User: The target is mammalian ependymin-related protein 1 from Heteromyidae.

Target sequence: MPGRDPPRVARGLPGAWLLLLGALGVLGAAGAPGAPRPCQAPQQWEGRQVVFEQRSGRNSRALLAYDGPGRRVRVLDERKALIPCKRLFEYILLYKEGVMFQIEQATKQCSKISLTEPWDPLDIPQNSTFEDEYSIGGPQEQITVQEWSDRKSARSYETWIGVYTAKDCYPVQETFIRNYSVVLSTRFFDLQLGIKDPSVFTPPSTCQMAQLEKMSEDCSW

Starting minibinder sequence: MRRFGITDEEHAAFGMVYILNSKDREEARKRAREFVERMDKEILEELREKYPEKFEELMELYR

Structure prediction before any mutation:
Amino acid sequence: MPGRDPPRVARGLPGAWLLLLGALGVLGAAGAPGAPRPCQAPQQWEGRQVVFEQRSGRNSRALLAYDGPGRRVRVLDERKALIPCKRLFEYILLYKEGVMFQIEQATKQCSKISLTEPWDPLDIPQNSTFEDEYSIGGPQEQITVQEWSDRKSARSYETWIGVYTAKDCYPVQETFIRNYSVVLSTRFFDLQLGIKDPSVFTPPSTCQMAQLEKMSEDCSW
Amino acid sequence: MRRFGITDEEHAAFGMVYILNSKDREEARKRAREFVERMDKEILEELREKYPEKFEELMELYR
Repeated sequence: MPGRDPPRVARGLPGAWLLLLGALGVLGAAGAPGAPRPCQAPQQWEGRQVVFEQRSGRNSRALLAYDGPGRRVRVLDERKALIPCKRLFEYILLYKEGVMFQIEQATKQCSKISLTEPWDPLDIPQNSTFEDEYSIGGPQEQITVQEWSDRKSARSYETWIGVYTAKDCYPVQETFIRNYSVVLSTRFFDLQLGIKDPSVFTPPSTCQMAQLEKMSEDCSW
Repeated sequence: MRRFGITDEEHAAFGMVYILNSKDREEARKRAREFVERMDKEILEELREKYPEKFEELMELYR
């Protein structure tokens, strides 16, 4: 949907007025100075992820709903061939409320914990270093990506490495390294902008029961 | 550190809450013992720092 009025130029010549604002764009085709600036990642999207955690050896695949402005994330476990298929969970993270729910998919049993970490949006940190721009895929299916790093956490030797699509700034991969070890590696797939069904962020009714029974004085031991 | 998966500490926290929500006291004590004895010490310390009330309940079952 075009959300902008046409430019206000002389109305007599429809084609002649396009040069007023577009001239800088045309003349600015020359390359940018120095390193590029970090692009803005999408604020709301759905997609898939594969996460590998070195300490636990967890390798999980999930459907992801990401709502940056609402500071909400839904993670729905999928089945993976390389790990034992056991209990599958759905997670609902509500940072504005400071709570996180875990719902077992088969039984709908729900548990709740407090979120102890602040909201950290999935994007390229403003202080990141541009590392490279390159293509992934073969000659017939190439996508240009940019690689960024953030090494500001020198005390713990933490390094974040992120790979984002150059044109639309979609996340492709991020890797966290601490003390010479990969702590966390995430790959993102099949991203689509927007949230089709916002009710995915609403905990099911079983989460209300769990709160009343488990966190109340009635369940103290 | 930015995470999009569930952290090891969060997995452990849910495991702890699951034990505390068990209505079978004998089973809960057994699971609490296994949890505390098998869990990485660093993660147990994180649980104590981040979820002190739940962690104390777990330790009461463990004892």

All structures and binding effects here are inferred by computation, not observed. What does R2Y do in the binder's opening loop?

Advisor: R2Y is a poorer predicted binder than the starting design, which remains the baseline. Arg2 only grazes the target's Asp120, Phe176 and Leu184, whereas Tyr2 rests against the latter two. The binder also shifts, bringing its Tyr18 to the target's Lys214 and Met215. These added contacts do not explain the decline.

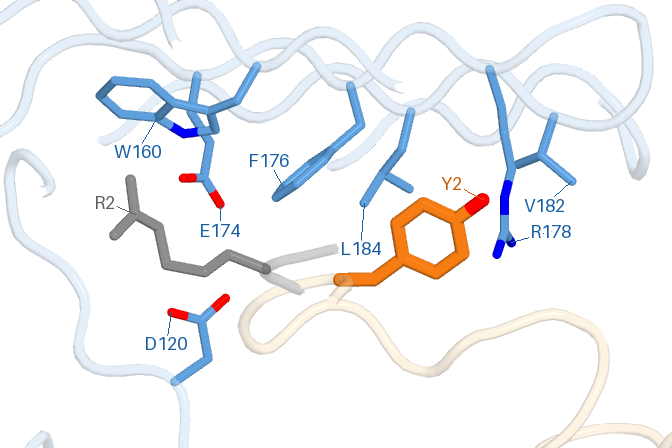
R2Y, with the old side chain in gray, the new in orange, and target residues including Asp120, Phe176 and Leu184 in blue. These views use one predicted model apiece and draw its polar contacts as dashes; the text counts only contacts that most of the models share.

User: What about K50Q/E60Y, in helices 3 and 4?

Advisor: The pair scores below the baseline and is dropped. Gln50 still lies against the target's Thr116 but, being neutral, loses the salt bridge from Lys50 to the target's Glu117. Position 60 has no lasting target contact before or after. The lost charge pair is a plausible cause, though neither mutation is tested alone.

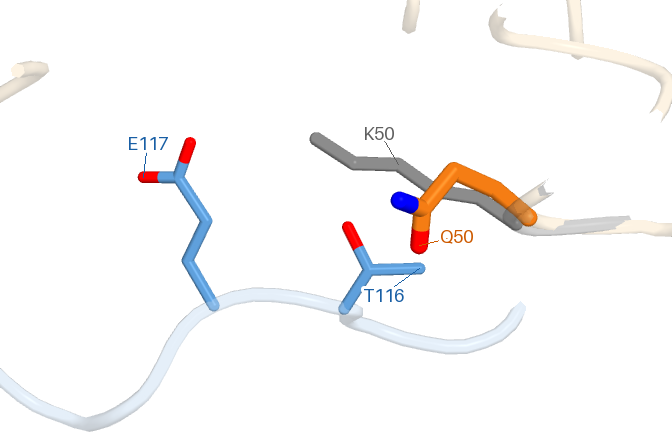
K50Q beside the target's Thr116 and Glu117.

User: How does F4Y/I6L fare in the opening loop?

Advisor: It is expected to hurt badly, so the baseline stays. Phe4 originally sits against the target's Tyr66 and Leu122, and Ile6 against its Tyr91 and Met100. The variant cannot be placed reliably on the target. Adding a hydroxyl and moving a side-chain branch may disturb a close fit, but this round cannot separate their effects.

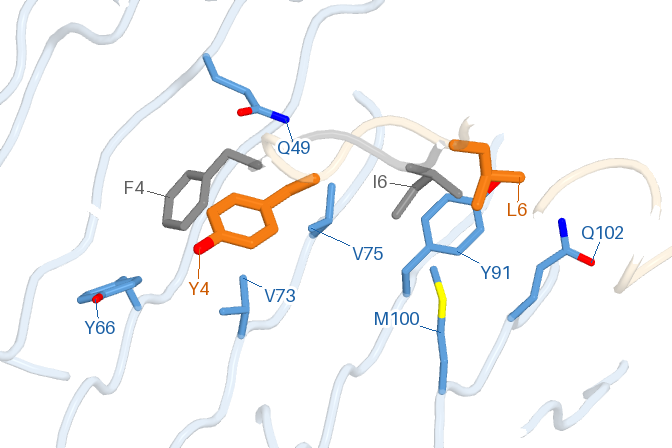
F4Y/I6L with target residues including Tyr66, Val75, Tyr91 and Met100.

User: And H11L, in helix 1?

Advisor: H11L scores level with the baseline and is not kept. His11 leans on the target's Arg58, and Leu11 does the same while also reaching the target's Tyr91. The extra hydrophobic contact brings no clear predicted benefit.

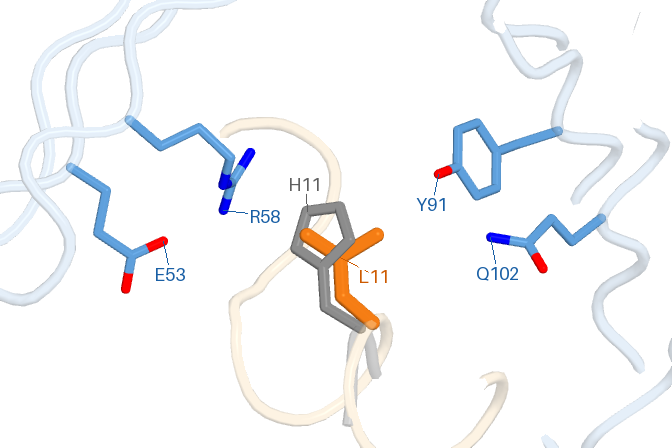
H11L near the target's Glu53, Arg58, Tyr91 and Gln102.

User: What happens with F4Y/F14N, in the opening loop and helix 1?

Advisor: This is a far poorer predicted binder and is discarded. Phe14 covers a broad patch on the target's strands, including Tyr91, Met100, Phe101 and Ile113. Small, polar asparagine would probably cover it poorly, but the variant has no dependable modelled position. F4Y also alters the ring beside the target's Tyr66 and Leu122, so the cause may be shared.

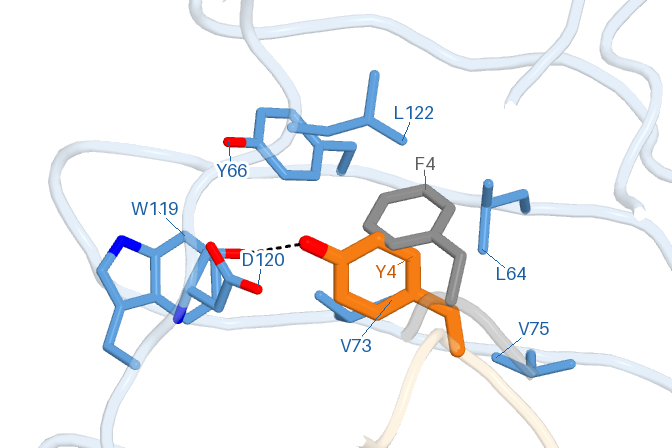
F4Y amid target residues including Tyr66, Val73, Trp119 and Leu122.

User: What does E10T do in helix 1?

Advisor: E10T is expected to help, and it becomes the baseline. Glu10 touches the target's Met100 and Ile113, while the shorter Thr10 keeps only Met100. The binder resettles: its Phe4, Ile6 and Thr7 gain contacts with the target's Tyr95, Val75 and Glu53, respectively, though losses include Phe4's backbone hydrogen bond to the target's Gln49. Removing a charge beside hydrophobic residues may allow a more favorable fit.

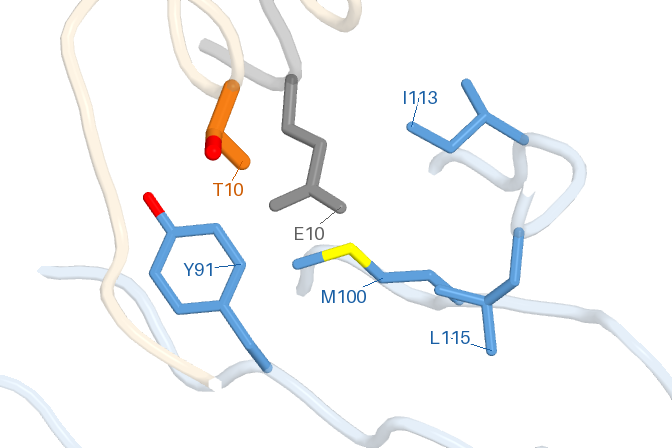
E10T with the target's Tyr91, Met100, Ile113 and Leu115.

User: How about H11K/Y18K in the same helix?

Advisor: The pair scores above the E10T baseline, and both mutations carry forward. Tyr18 lies against the target's Glu213, whereas Lys18 hydrogen-bonds to its Gln102 and touches its Ser111. That bond may contribute, although this round isolates neither mutation. Lys11 replaces a histidine that now makes little contact. Charge does not readily explain the gain, since Lys11 is near the target's Arg58 and Lys18 near its Arg87, all positive.

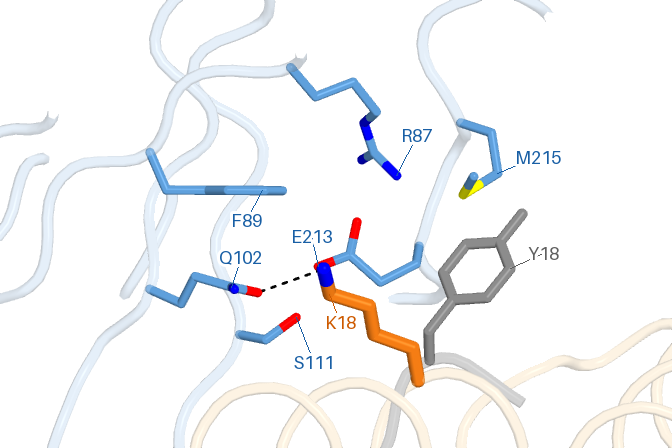
Y18K with target residues including Arg87, Gln102, Ser111 and Glu213.

User: What does F4Y do alone on this baseline?

Advisor: Predicted binding is essentially unchanged, and Phe4 stays. Both rings nestle among the target's Tyr66, Val73, Tyr95, Trp119 and Leu122, and tyrosine adds a hydrogen bond to the target backbone at Asp120. This tolerance points toward I6L and F14N as the earlier problems, though the baseline has since changed.

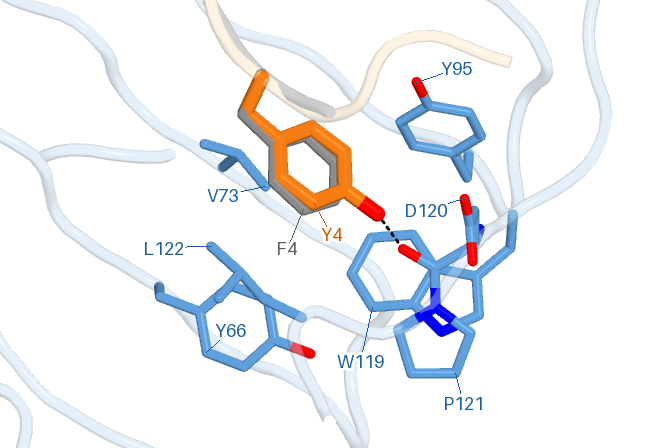
F4Y with target residues including Tyr66, Tyr95, Trp119 and Asp120.

User: And F4V/K11L, in the opening loop and helix 1?

Advisor: It scores about the same as the baseline and is not adopted. Val4 gives up the target's Tyr95 and Trp119 for its Leu64 and Phe188, staying in the same hydrophobic pocket. Leu11 rests on the target's Arg58 without lysine's like charge. An aromatic ring seems dispensable at position 4, although the two mutations could offset each other.

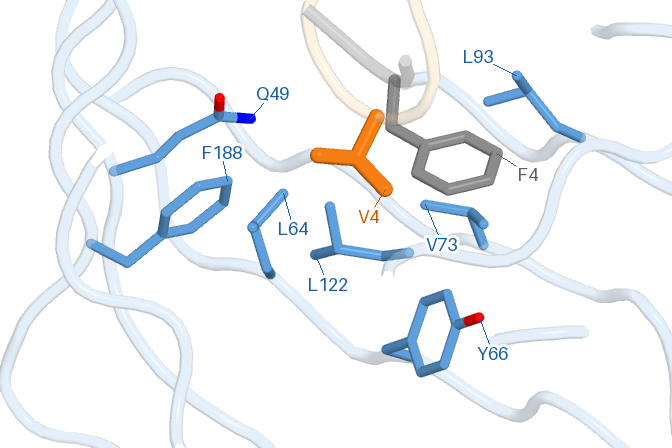
F4V with target residues including Leu64, Tyr66, Leu122 and Phe188.

User: What comes of G5A/E9F, also in that loop and helix?

Advisor: This is a better predicted binder and becomes the baseline. Gly5 hardly reaches the target's Gln49 and Val51, while Ala5 settles against its Val51 and Leu184. Glu9 brushes the target's Glu53, and Phe9 has no consistent partner. Elsewhere, the binder's Thr7 regains contact with the target's Glu53, and its Asp40 forms a salt bridge to the target's Arg55. Filling a small gap with a methyl group could help, as could removing one acid near another.

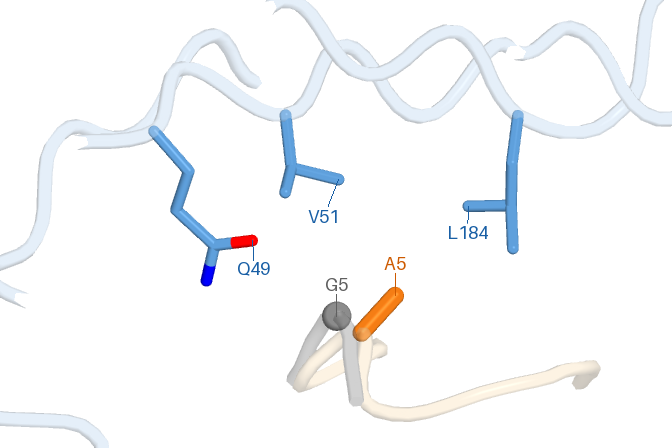
G5A beside the target's Gln49, Val51 and Leu184.

User: How does R2F/N21Y compare?

Advisor: It is expected to bind about as well, so the baseline holds. In the opening loop, Arg2 touches the target's Phe176, and Phe2 extends that contact to its Val183 and Leu184. In helix 1, Tyr21 reaches the target's Gln211, where Asn21 has no steady partner. More aromatic contact does not yield a predicted gain here.

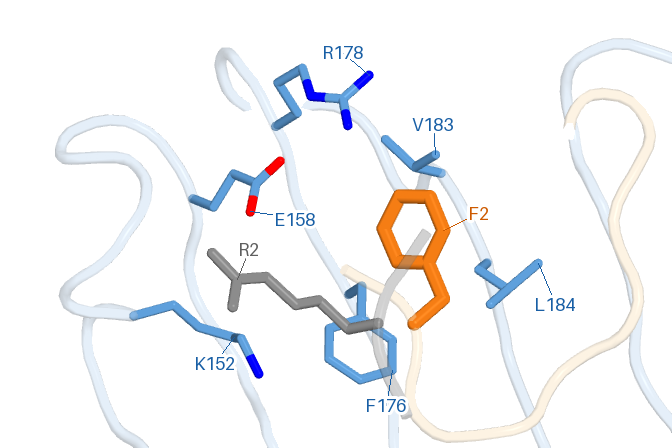
R2F with target residues including Phe176, Val183 and Leu184.

User: What about I6E/F14I?

Advisor: It is expected to be a much weaker binder and is rejected. Ile6 sits against the target's Val75 and Tyr91. Glu6 hydrogen-bonds to that tyrosine but brings a negative charge near the target's Asp77. Of the broad target patch under Phe14, Ile14 retains only Met100 and Gln102, and the binder shifts. Both repulsion and lost coverage probably contribute.

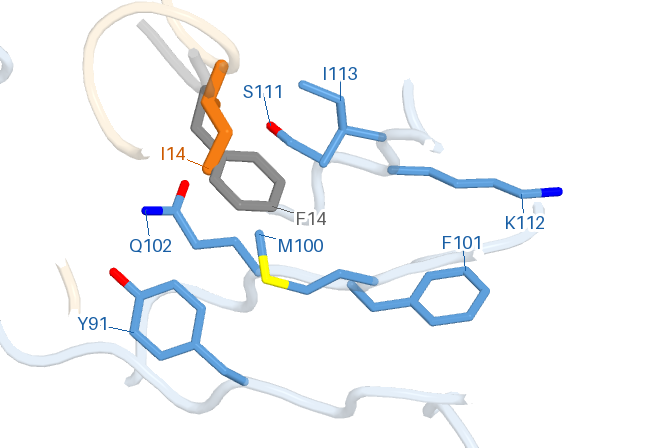
F14I with target residues including Tyr91, Met100, Gln102 and Ile113.

User: What is the result for D8R/F14E, both in helix 1?

Advisor: The pair scores far below the baseline and is set aside. Asp8 forms a hydrogen bond to the target's Ser56 and a salt bridge to its Arg58. No reliable arrangement emerges for the variant, but Arg8 would presumably repel that arginine, while Glu14 would put a charge on a largely hydrophobic patch. Either could account for the drop.

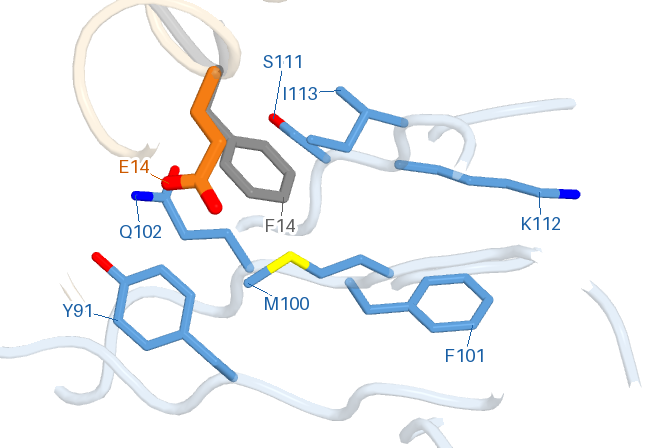
F14E, laid onto the earlier design's pose, with target residues including Tyr91, Met100 and Ile113.

User: And I6W/A13G, in the opening loop and helix 1?

Advisor: This is expected to hurt greatly, and the baseline stands. Trp6 meets the target's Val75 and Tyr91 as Ile6 does, and Gly13, like Ala13, only skims the target's Ile113. The binder's Phe4 loses the target's Tyr95, and its Tyr51 no longer rests on the target's Ser114. These modest changes hardly explain so large a drop. Tryptophan may crowd the site, or glycine may destabilize the helix.

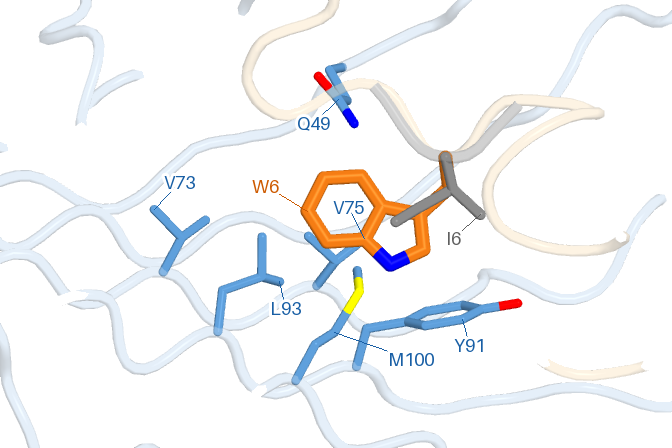
I6W with target residues including Val75, Tyr91 and Leu93.

User: What does I43V do in helix 3?

Advisor: I43V makes no appreciable predicted difference, so Ile43 stays. Both side chains lie against the target's Arg55, suggesting that isoleucine's extra carbon matters little. The binder's Asp40 loses its salt bridge to that arginine without evident cost.

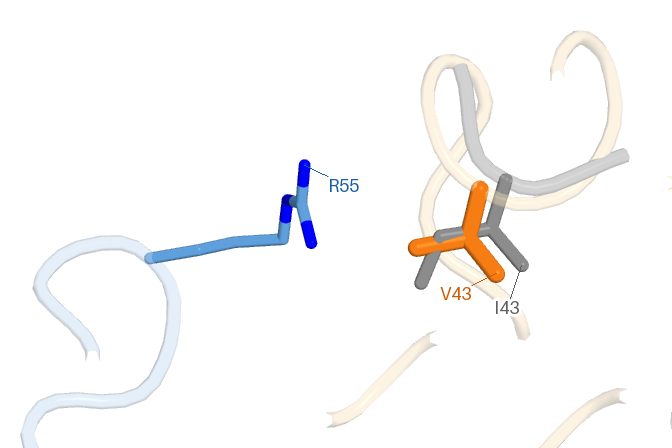
I43V beside the target's Arg55.

User: How does V17F fare in helix 1?

Advisor: It scores on a par with the baseline and is not retained. Valine and phenylalanine both contact the target's Ile113. The larger ring finds no new partner, and some contacts elsewhere disappear, including the hydrogen bond from the binder's Asp8 to the target's Ser56.

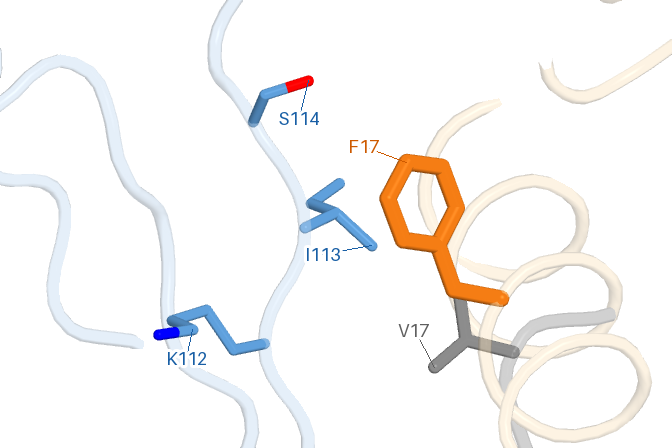
V17F beside the target's Lys112, Ile113 and Ser114.

User: Which design is best overall?

Advisor: The design carrying G5A/E9F/E10T/H11K/Y18K is best. It is a far better predicted binder than the start, and its interface is modelled with confidence.

Final sequence: MRRFAITDFTKAAFGMVKILNSKDREEARKRAREFVERMDKEILEELREKYPEKFEELMELYR

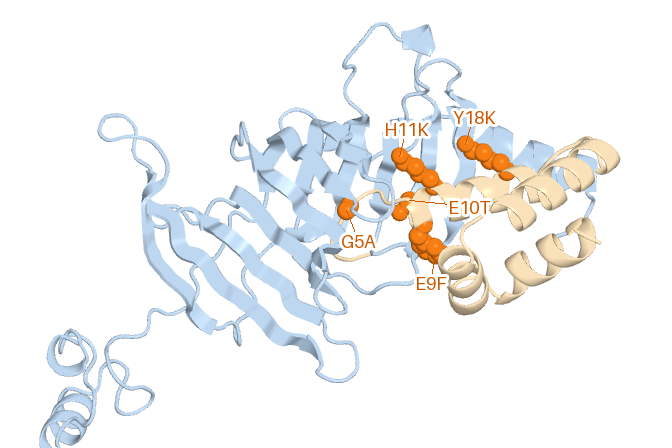
The whole final complex, with the target in pale blue, the binder in pale orange, and side chains that differ from the start as orange spheres.

User: What does this target want from a binder?

Advisor: The predictions favor a hydrophobic interface built from the binder's opening loop and helix 1. Phe14 covers the target's strands around Tyr91, Met100 and Ile113, and Ile6 fits against the target's Val75 and Tyr91. Every replacement at either position scores far lower, though always alongside another mutation. Position 4 appears more forgiving, with phenylalanine, tyrosine or valine occupying the pocket at the target's Tyr66 and Leu122.

Around this core, they favor small, neutral threonine over glutamate at position 10. Ala5, against the target's Val51 and Leu184, is favored together with Phe9. Lys18, bonded to the target's Gln102, is favored together with Lys11. Complementary charges also seem worth keeping: the binder's Asp8 with the target's Arg58, and its Lys50 with the target's Glu117.

The predictions argue against smaller or polar residues at position 14, charge or altered shape at position 6, and tyrosine at position 2. Added aromatic bulk at positions 17 and 21 shows no expected benefit in the variants tried.